# A nanobody against a beta/gamma crystallin

The surface we are looking at is a set of strands and neighbouring loops on a beta/gamma crystallin from Streptomycetaceae. The strands mix hydrophobic side chains with amides and acids, and one loop is rich in small residues. Our binder, a nanobody of 118 residues, covers this patch. Every structure and outcome here is computed rather than measured, and real binding may differ.

The target sequence, possibly one domain of the protein: MGMDIGIGRKARIGLAVTFGAAAMLALGASPAFAQEGNFTVGSGSCVAIEEIQLQSTSTGLHDFMENNPIQASATDPYWCRFSLIDNGTEVWHSTGAGSGWWADGPGHNMQACVERWYNGTRLSHTCGPIN

The starting nanobody: QVQLQESGGGLVQAGGSLRLSCAASGTTYGIDIFGWYRQAPGKERELVAGITIRGVAHYADSVKSRFTISRDNAKNTVYLQMNSLKPEDTAVYYCAARPRSGFNQFYWGQGTQVTVSS

A model of the two together, with the target as the first chain:
Amino acid sequence: MGMDIGIGRKARIGLAVTFGAAAMLALGASPAFAQEGNFTVGSGSCVAIEEIQLQSTSTGLHDFMENNPIQASATDPYWCRFSLIDNGTEVWHSTGAGSGWWADGPGHNMQACVERWYNGTRLSHTCGPIN
Amino acid sequence: QVQLQESGGGLVQAGGSLRLSCAASGTTYGIDIFGWYRQAPGKERELVAGITIRGVAHYADSVKSRFTISRDNAKNTVYLQMNSLKPEDTAVYYCAARPRSGFNQFYWGQGTQVTVSS
């Protein structure tokens, strides 16, 4: 959960959304939220760290997320795609560069994703926890 | 224009230890990701370990618990402590680095030979 009282922990509030193993009940906000931390996303040739950190801004402490690729093997025709998804919409991507810090405070439900591709065919798609 | 210089390779008996080092130069922004890769004869180069500027590490399954990656950000240097070495660890080990300031490519060292004898 959040580490600092000055900034509210981002809470996922949804009328119809339940995350985690309790999906069969689908009642209320059953949050599968990440807290600040570092989460490995992907495997094999395409791996990133989803980094979630409270940072000081001019308006206080806010959560930020970074997709930080740690392995991005691009042996043609295999390649990696790294992305940030905010509220279900892709807002950033690369084939190997890191995203830098993106605001992930109130109004944002962000996750980092990693894909492995063979030419034009996606072989895998993995995302870290939403925050 | 990042330049990488590996050191610390050599011949060691099975069960022994080695420590590899790699110093990076040619950047004012520091290194966002350091990595160690290895390539045995007839095989593809594979990731051994990687580490972020904040010290978050990722390891290949084949080396978990035996190898430790670390870095000294003040020296722009990454290390690989290799313990309980096996003949299967014999390879050329390459340092790789991705600079912090938005470059999207890894730079590579020339490699250092590690040979583990039975």

Numbering runs sequentially along each chain, with no antibody scheme. At the outset, the binder's CDR1 rests Ile33 on the target's Asn68 and Ile70, and holds Asp32 near the target's Glu66. CDR2 covers the target's Asn38, Val47, Ile49 and Ile70, while CDR3 reaches its Asn68, Pro69, Gly96 and Ala97. Each round makes substitutions in the template, meaning the best design so far, and is judged against it.

## 1. G102L+F106W

The G102L+F106W variant is predicted to gain affinity. Both positions are in CDR3. Neither glycine nor leucine at 102 keeps a steady hold on the target. At 106, phenylalanine grazes the target's Ile70, and the larger tryptophan brushes Pro69 and Gly96 as well. The broader ring may help, or leucine may restrict a flexible loop, but we cannot divide the credit. This variant becomes the template.

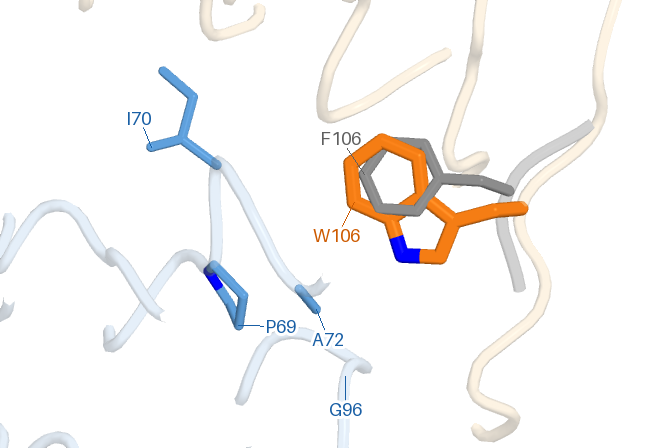
F106W beside the target's Pro69, Ile70, Ala72 and Gly96, with the old side chain gray, the new one orange and target residues blue. The close-ups each come from a single predicted structure, whose polar contacts are dashed; the description keeps to bonds found in a majority of the models.

## 2. R54A

When R54A is introduced, the modelled complex is about as tight as before. The binder's Arg54, in CDR2, lies against the target's Trp101, and alanine has no lasting contact. In this pose, that packing seems to contribute little. The template keeps its arginine.

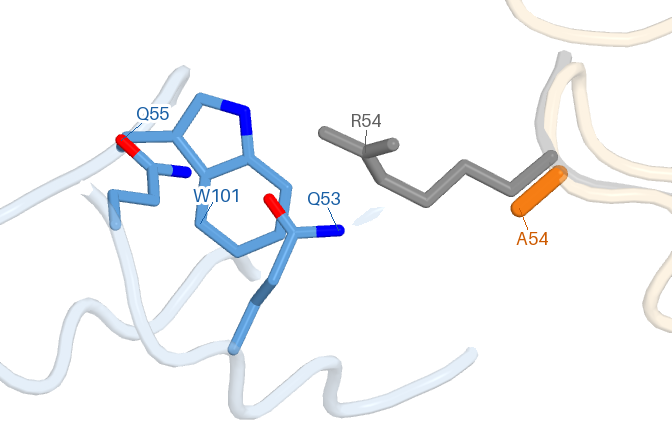
R54A near the target's Gln53, Gln55 and Trp101.

## 3. F103S

With F103S in CDR3, predicted affinity rises. Phenylalanine has no stable contact here, whereas serine lightly touches the target's Ala97 and Gly98. Other contacts shift too. The binder's Trp106 settles onto the target's Ile70 and Gln71, its Tyr37 hydrogen-bonds to the backbone of the target's Ala72, and its Arg100 loses a salt bridge to Glu66. Removing an unused ring plausibly lets the loop seat better. We carry F103S forward.

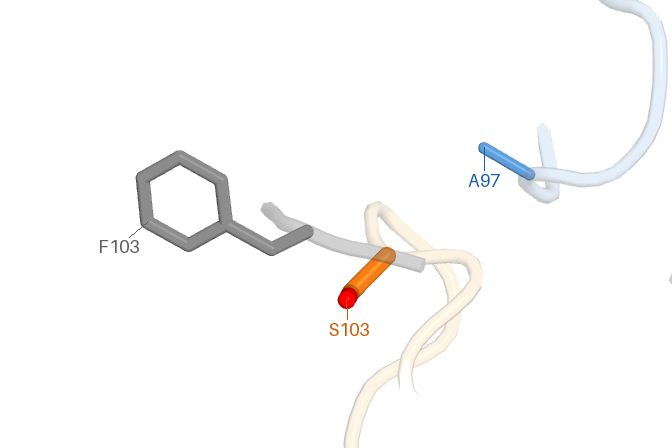
F103S beside the target's Ala97, with the old binder laid onto the new pose.

## 4. T52I+R98H

Between the template and the T52I+R98H variant, the template is predicted to bind far better. In CDR2, isoleucine packs against the target's Ile49, Glu51 and Asn68, which threonine only skims. In CDR3, however, Arg98 hydrogen-bonds to the target's Asn68 and the backbone of Pro69, while the shorter histidine simply rests on Ala97. Losing those bonds is a likely cost, though the pair does not isolate it.

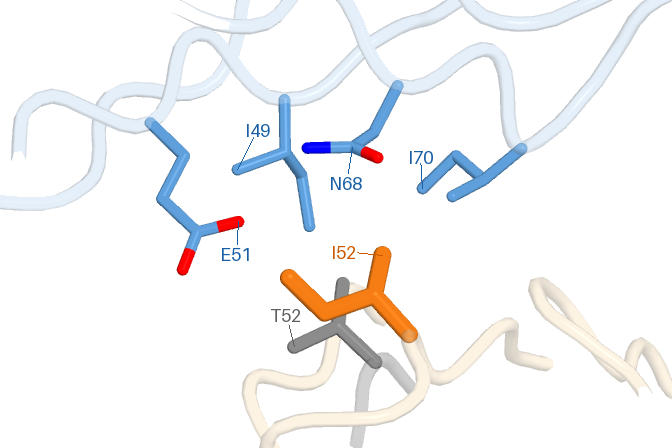
T52I among the target's Ile49, Glu51, Asn68 and Ile70.

## 5. I51V+R54L

I51V+R54L leaves the binder with much lower predicted affinity. Either residue at CDR2 position 51 just grazes the target's Ile70. But notice that Arg54, in the current template, forms salt bridges with the target's Glu51 and Glu66. Leucine cannot pair with acids and only brushes Asn38, Glu51 and Gln53. The binder's Trp106 also slips off Gln71 and Ala72. Arginine may matter more now than in round 2, although valine could share the blame.

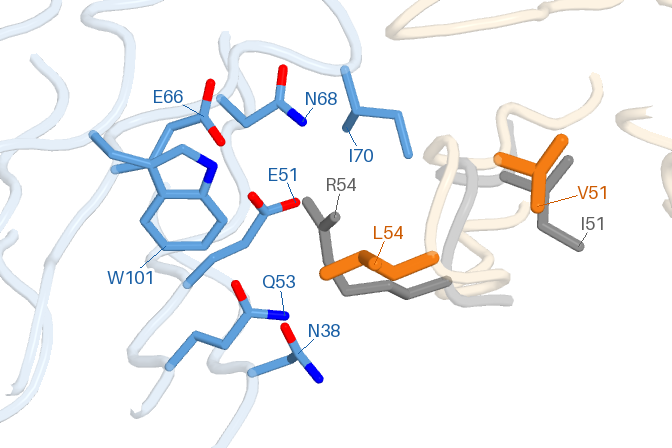
I51V+R54L with the target's Glu51, Glu66, Ile70 and neighbours.

## 6. N104E

The N104E variant is expected to lose affinity. The binder's Asn104, in CDR3, hydrogen-bonds to the target's Ser73 and packs against Gly96 and Ala97. Glutamate keeps the packing but drops the bond. It is longer, charged and unable to donate a hydrogen bond, so it may suit this spot less well. Asparagine stays.

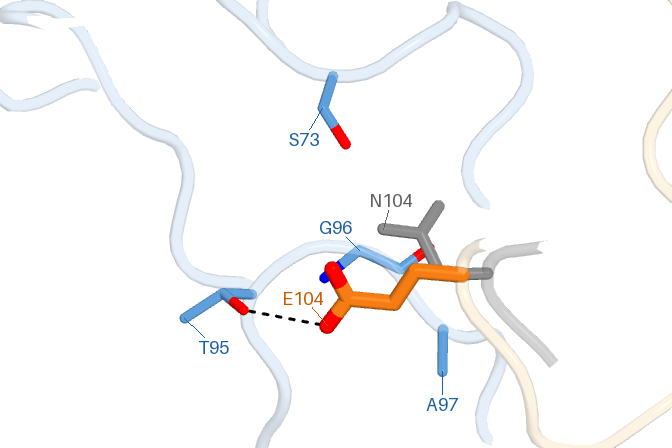
N104E near the target's Ser73, Thr95, Gly96 and Ala97.

## 7. I51R+R54M

Once I51R+R54M is introduced, the predicted complex is far weaker. The variant has no reliable placement, so we cannot read its new contacts. Methionine lacks the charge that pairs Arg54 with the target's Glu51 and Glu66. Position 51 usually faces into a nanobody's own fold, where arginine could be disruptive. Either might be responsible.

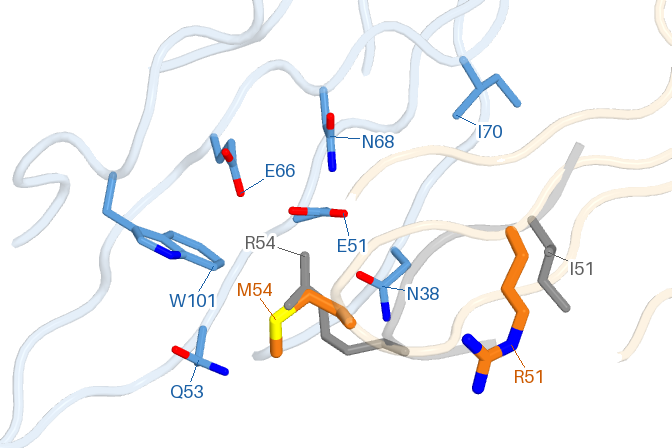
I51R+R54M with the target's Glu51, Glu66, Ile70 and neighbours.

## 8. D32L+I33L

Modify CDR1 through D32L+I33L, and predicted affinity falls steeply. Leucine at 32 removes the negative charge near the target's Glu66 but offers no polar group. Leucine at 33 reshapes the side chain that sits on the target's Asn68 and Ile70. With the binding position now uncertain, contacts cannot tell us which change hurts.

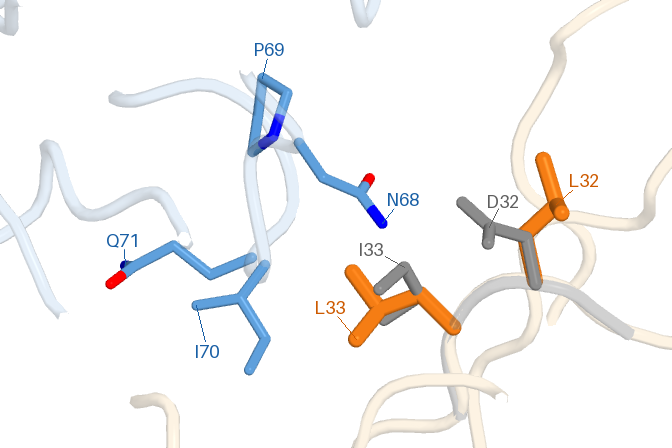
D32L+I33L near the target's Asn68, Pro69, Ile70 and Gln71, with the variant laid onto the earlier design's pose.

## 9. T52Y+N104E

Of the template and the T52Y+N104E variant, the template is the stronger predicted binder by a wide margin. No convincing arrangement of the complex emerges. We have seen N104E cost something alone, and this larger loss suggests that tyrosine adds to it. Its ring may not fit where the binder's small Thr52 skims the target's Ile49, Glu51, Asn68 and Ile70.

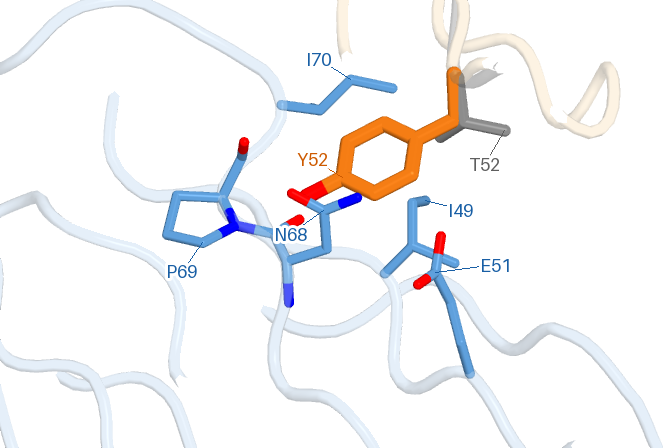
T52Y near the target's Ile49, Glu51, Asn68, Pro69 and Ile70, with the variant laid onto the earlier design's pose.

## 10. D32G+R98N

D32G+R98N renders the binder much weaker in the prediction, and its position on the target is unresolved. Asparagine is polar, but probably too short to reproduce the bonds from the binder's Arg98 to the target's Asn68 and Pro69. Glycine removes the charge at 32 and may loosen CDR1. The two effects cannot be separated.

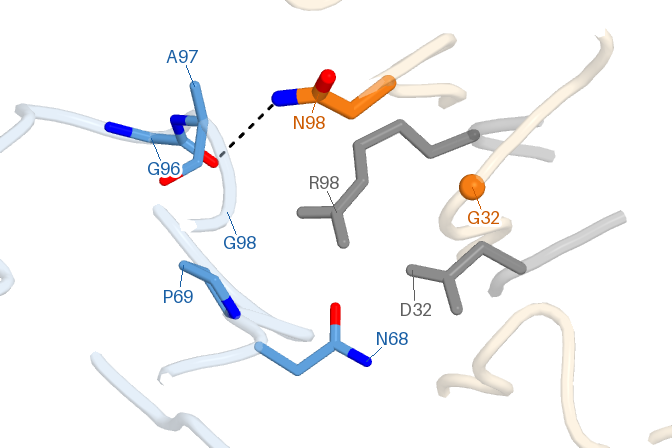
D32G+R98N near the target's Asn68, Pro69, Gly96, Ala97 and Gly98.

## 11. W106L

The W106L variant loses a great deal of predicted affinity. The binder's Trp106 spreads across the target's Ile70, Gln71 and Ala72, and with leucine there is no dependable pose. This single substitution suggests that hydrophobicity alone is not enough, and that the broad, flat ring matters.

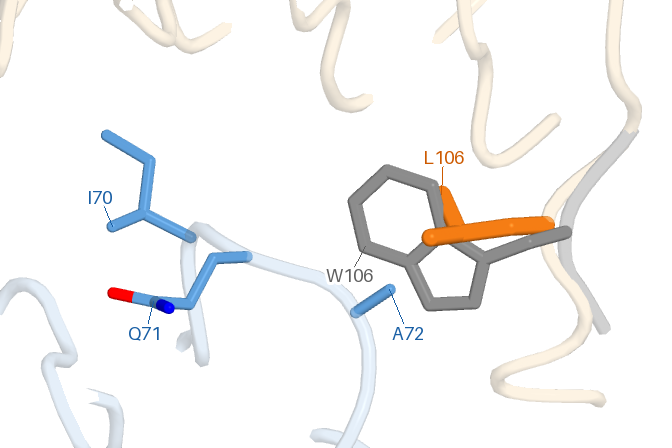
W106L near the target's Ile70, Gln71 and Ala72, with the variant laid onto the earlier design's pose.

## 12. I33F

When I33F enters CDR1, the computed complex is much weaker. Isoleucine packs on the target's Asn68 and Ile70, while phenylalanine keeps only Ile70. The binder's Tyr37 and Asn104 find new hydrogen-bond partners, but its Leu47 leaves the target's Gln71 and its Val56 leaves Ile49. The ring seems to push the interface out of register.

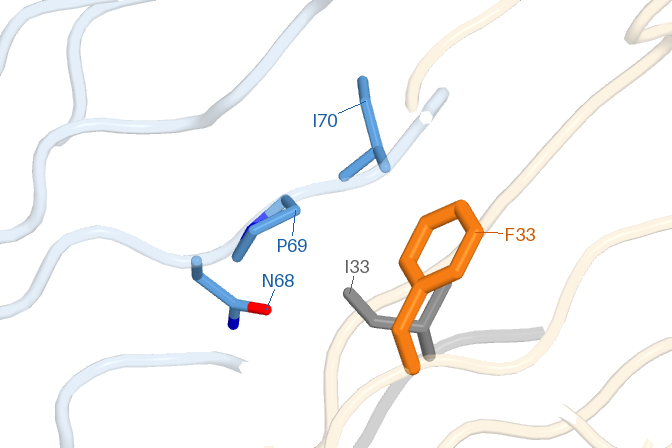
I33F beside the target's Asn68, Pro69 and Ile70.

## 13. N104L

With N104L, the binder's expected affinity falls. Leucine still rests on the target's Ala97, but gives up Gly96 and the hydrogen bond to Ser73. The binder's Tyr37 and Trp108 also lose their contacts with the target's Ala72, and Trp106 leaves Gln71. Since glutamate loses the Ser73 bond too, we can infer that a small neutral amide suits this position.

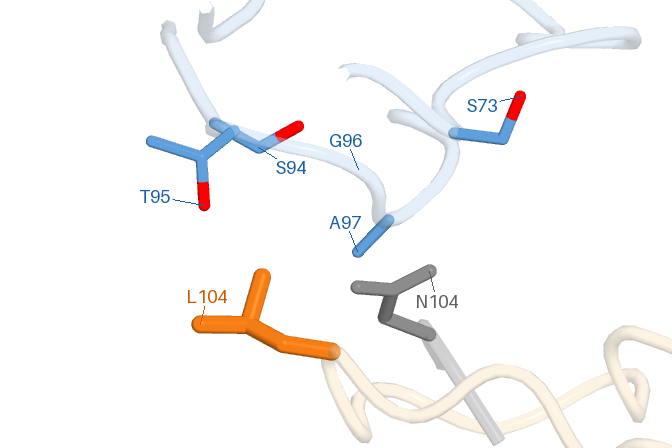
N104L near the target's Ser73, Ser94, Thr95, Gly96 and Ala97.

## 14. I51V+R54N

Set against the I51V+R54N variant, the template is the better predicted binder. Valine again grazes the target's Ile70. Asparagine makes no sustained contact, so the salt bridges to Glu51 and Glu66 disappear, and the binder's Trp106 again leaves Gln71 and Ala72. The loss is milder than in round 5, which differs only at 54. Perhaps a polar residue is tolerated beside these acids better than a hydrophobic one.

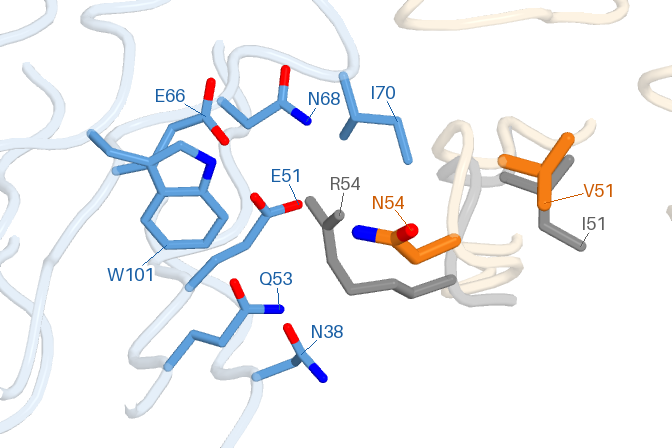
I51V+R54N with the target's Glu51, Glu66, Ile70 and neighbours.

## 15. D32F

D32F makes the binder far less potent in predicted binding. Phenylalanine removes the like charge near the target's Glu66 and packs on Asn68. Yet the binder's Arg98 loses its hydrogen bond to that same Asn68, and its Tyr37 and Trp106 lose contacts with Ala72 and Gln71, respectively. New contacts elsewhere do not compensate. The ring probably crowds a polar site.

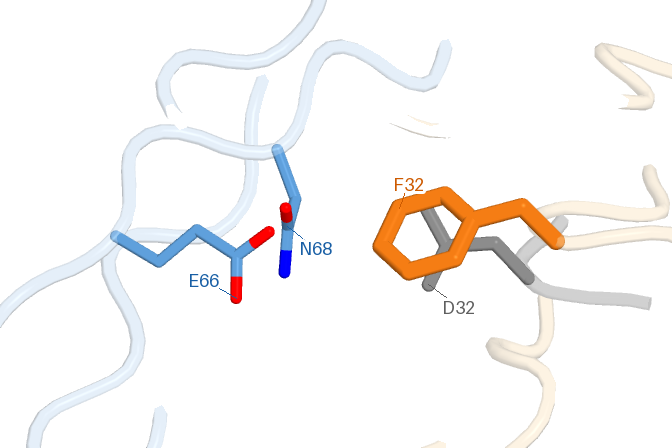
D32F beside the target's Glu66 and Asn68.

## 16. D32N

The D32N variant gains affinity in the prediction. Asparagine is almost the same size as aspartate, but it is neutral and can donate a hydrogen bond. The like-charge pairing with the target's Glu66 goes, and a hydrogen bond to Asn68 appears. Relieving repulsion without adding bulk likely explains the contrast with phenylalanine. This becomes the template.

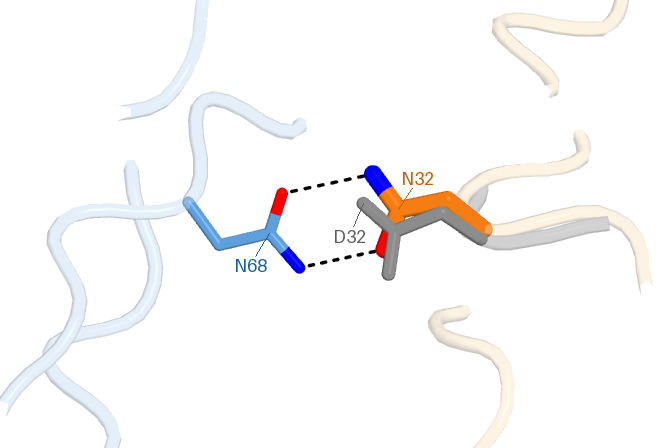
D32N beside the target's Asn68.

## 17. N32Y+R98Y

When N32Y+R98Y is introduced, the complex is expected to be far weaker, and the binder cannot be placed with any certainty. Both original side chains hydrogen-bond to the target's Asn68, and Arg98 also holds the backbone of Pro69. Tyrosine hydroxyls can form such bonds, but these bulky rings probably cannot deliver them to the same places. Neither substitution can be blamed alone.

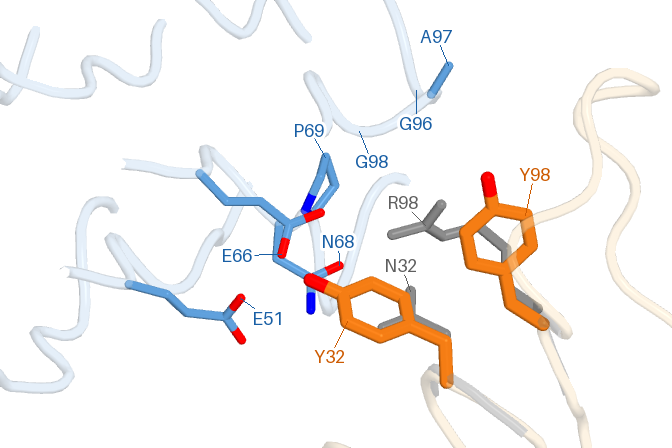
N32Y+R98Y near the target's Glu66, Asn68, Pro69 and neighbours, with the variant laid onto the earlier design's pose.

## 18. I51Y

Change the binder through I51Y, and its predicted affinity drops sharply, leaving no trustworthy pose. The binder's Ile51 makes only glancing contact with the target's Ile70, so contacts hardly explain this. Tyrosine may instead disturb the packing that supports CDR2.

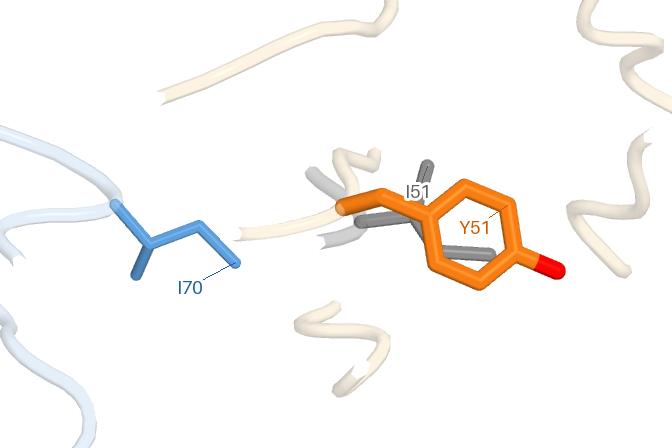
I51Y near the target's Ile70, with the variant laid onto the earlier design's pose.

## What this target wants

The best design comes from round 16 and carries D32N+G102L+F103S+F106W. It is predicted to bind far better than the starting nanobody, with a confidently modelled interface.

Its sequence is: QVQLQESGGGLVQAGGSLRLSCAASGTTYGINIFGWYRQAPGKERELVAGITIRGVAHYADSVKSRFTISRDNAKNTVYLQMNSLKPEDTAVYYCAARPRSLSNQWYWGQGTQVTVSS

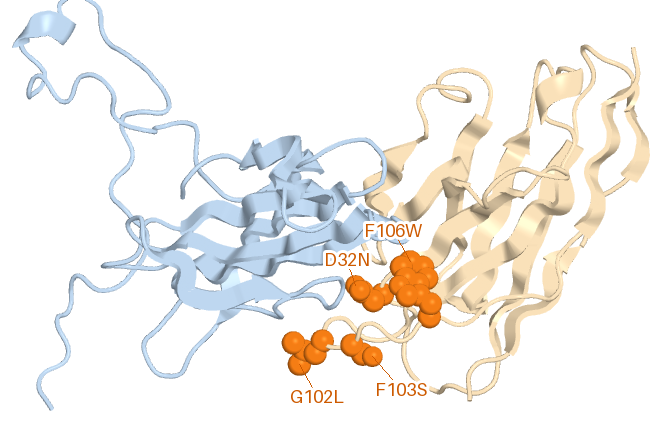
The whole final complex, with the target pale blue, the binder pale orange and side chains that differ from the start as orange spheres.

The predictions favor a polar centre. The binder's Asn32 and Arg98 both hydrogen-bond to the target's Asn68, with Arg98 also reaching the backbone of Pro69. Position 32 does best with a small neutral amide, and 54 with an arginine that pairs with the target's Glu51 and Glu66. The evidence for both arginines comes from paired substitutions, and Arg54 is dispensable in the earlier pose.

Around that centre, they favor closely fitted packing: the binder's Ile33 on the target's Ile70, Val56 on Asn38 and Ile49, His58 on Val47 and Ile70, and framework Leu47 on Gln71. In CDR3, the binder's Ser101 bonds to the target's Glu66 and Gly98, Leu102 rests on Ser99, and Asn104 lies on Gly96 and Ala97. Serine is preferred to phenylalanine at 103, and tryptophan to leucine at 106, although that ring is not among the final model's main contacts.

What the predictions advise avoiding is negative charge at binder positions 32 and 104, leucine at 104, and aromatic bulk at 32, 33, 51 and probably 52. On this surface, they reward side chains that fit without displacing the existing hydrogen bonds and salt bridges.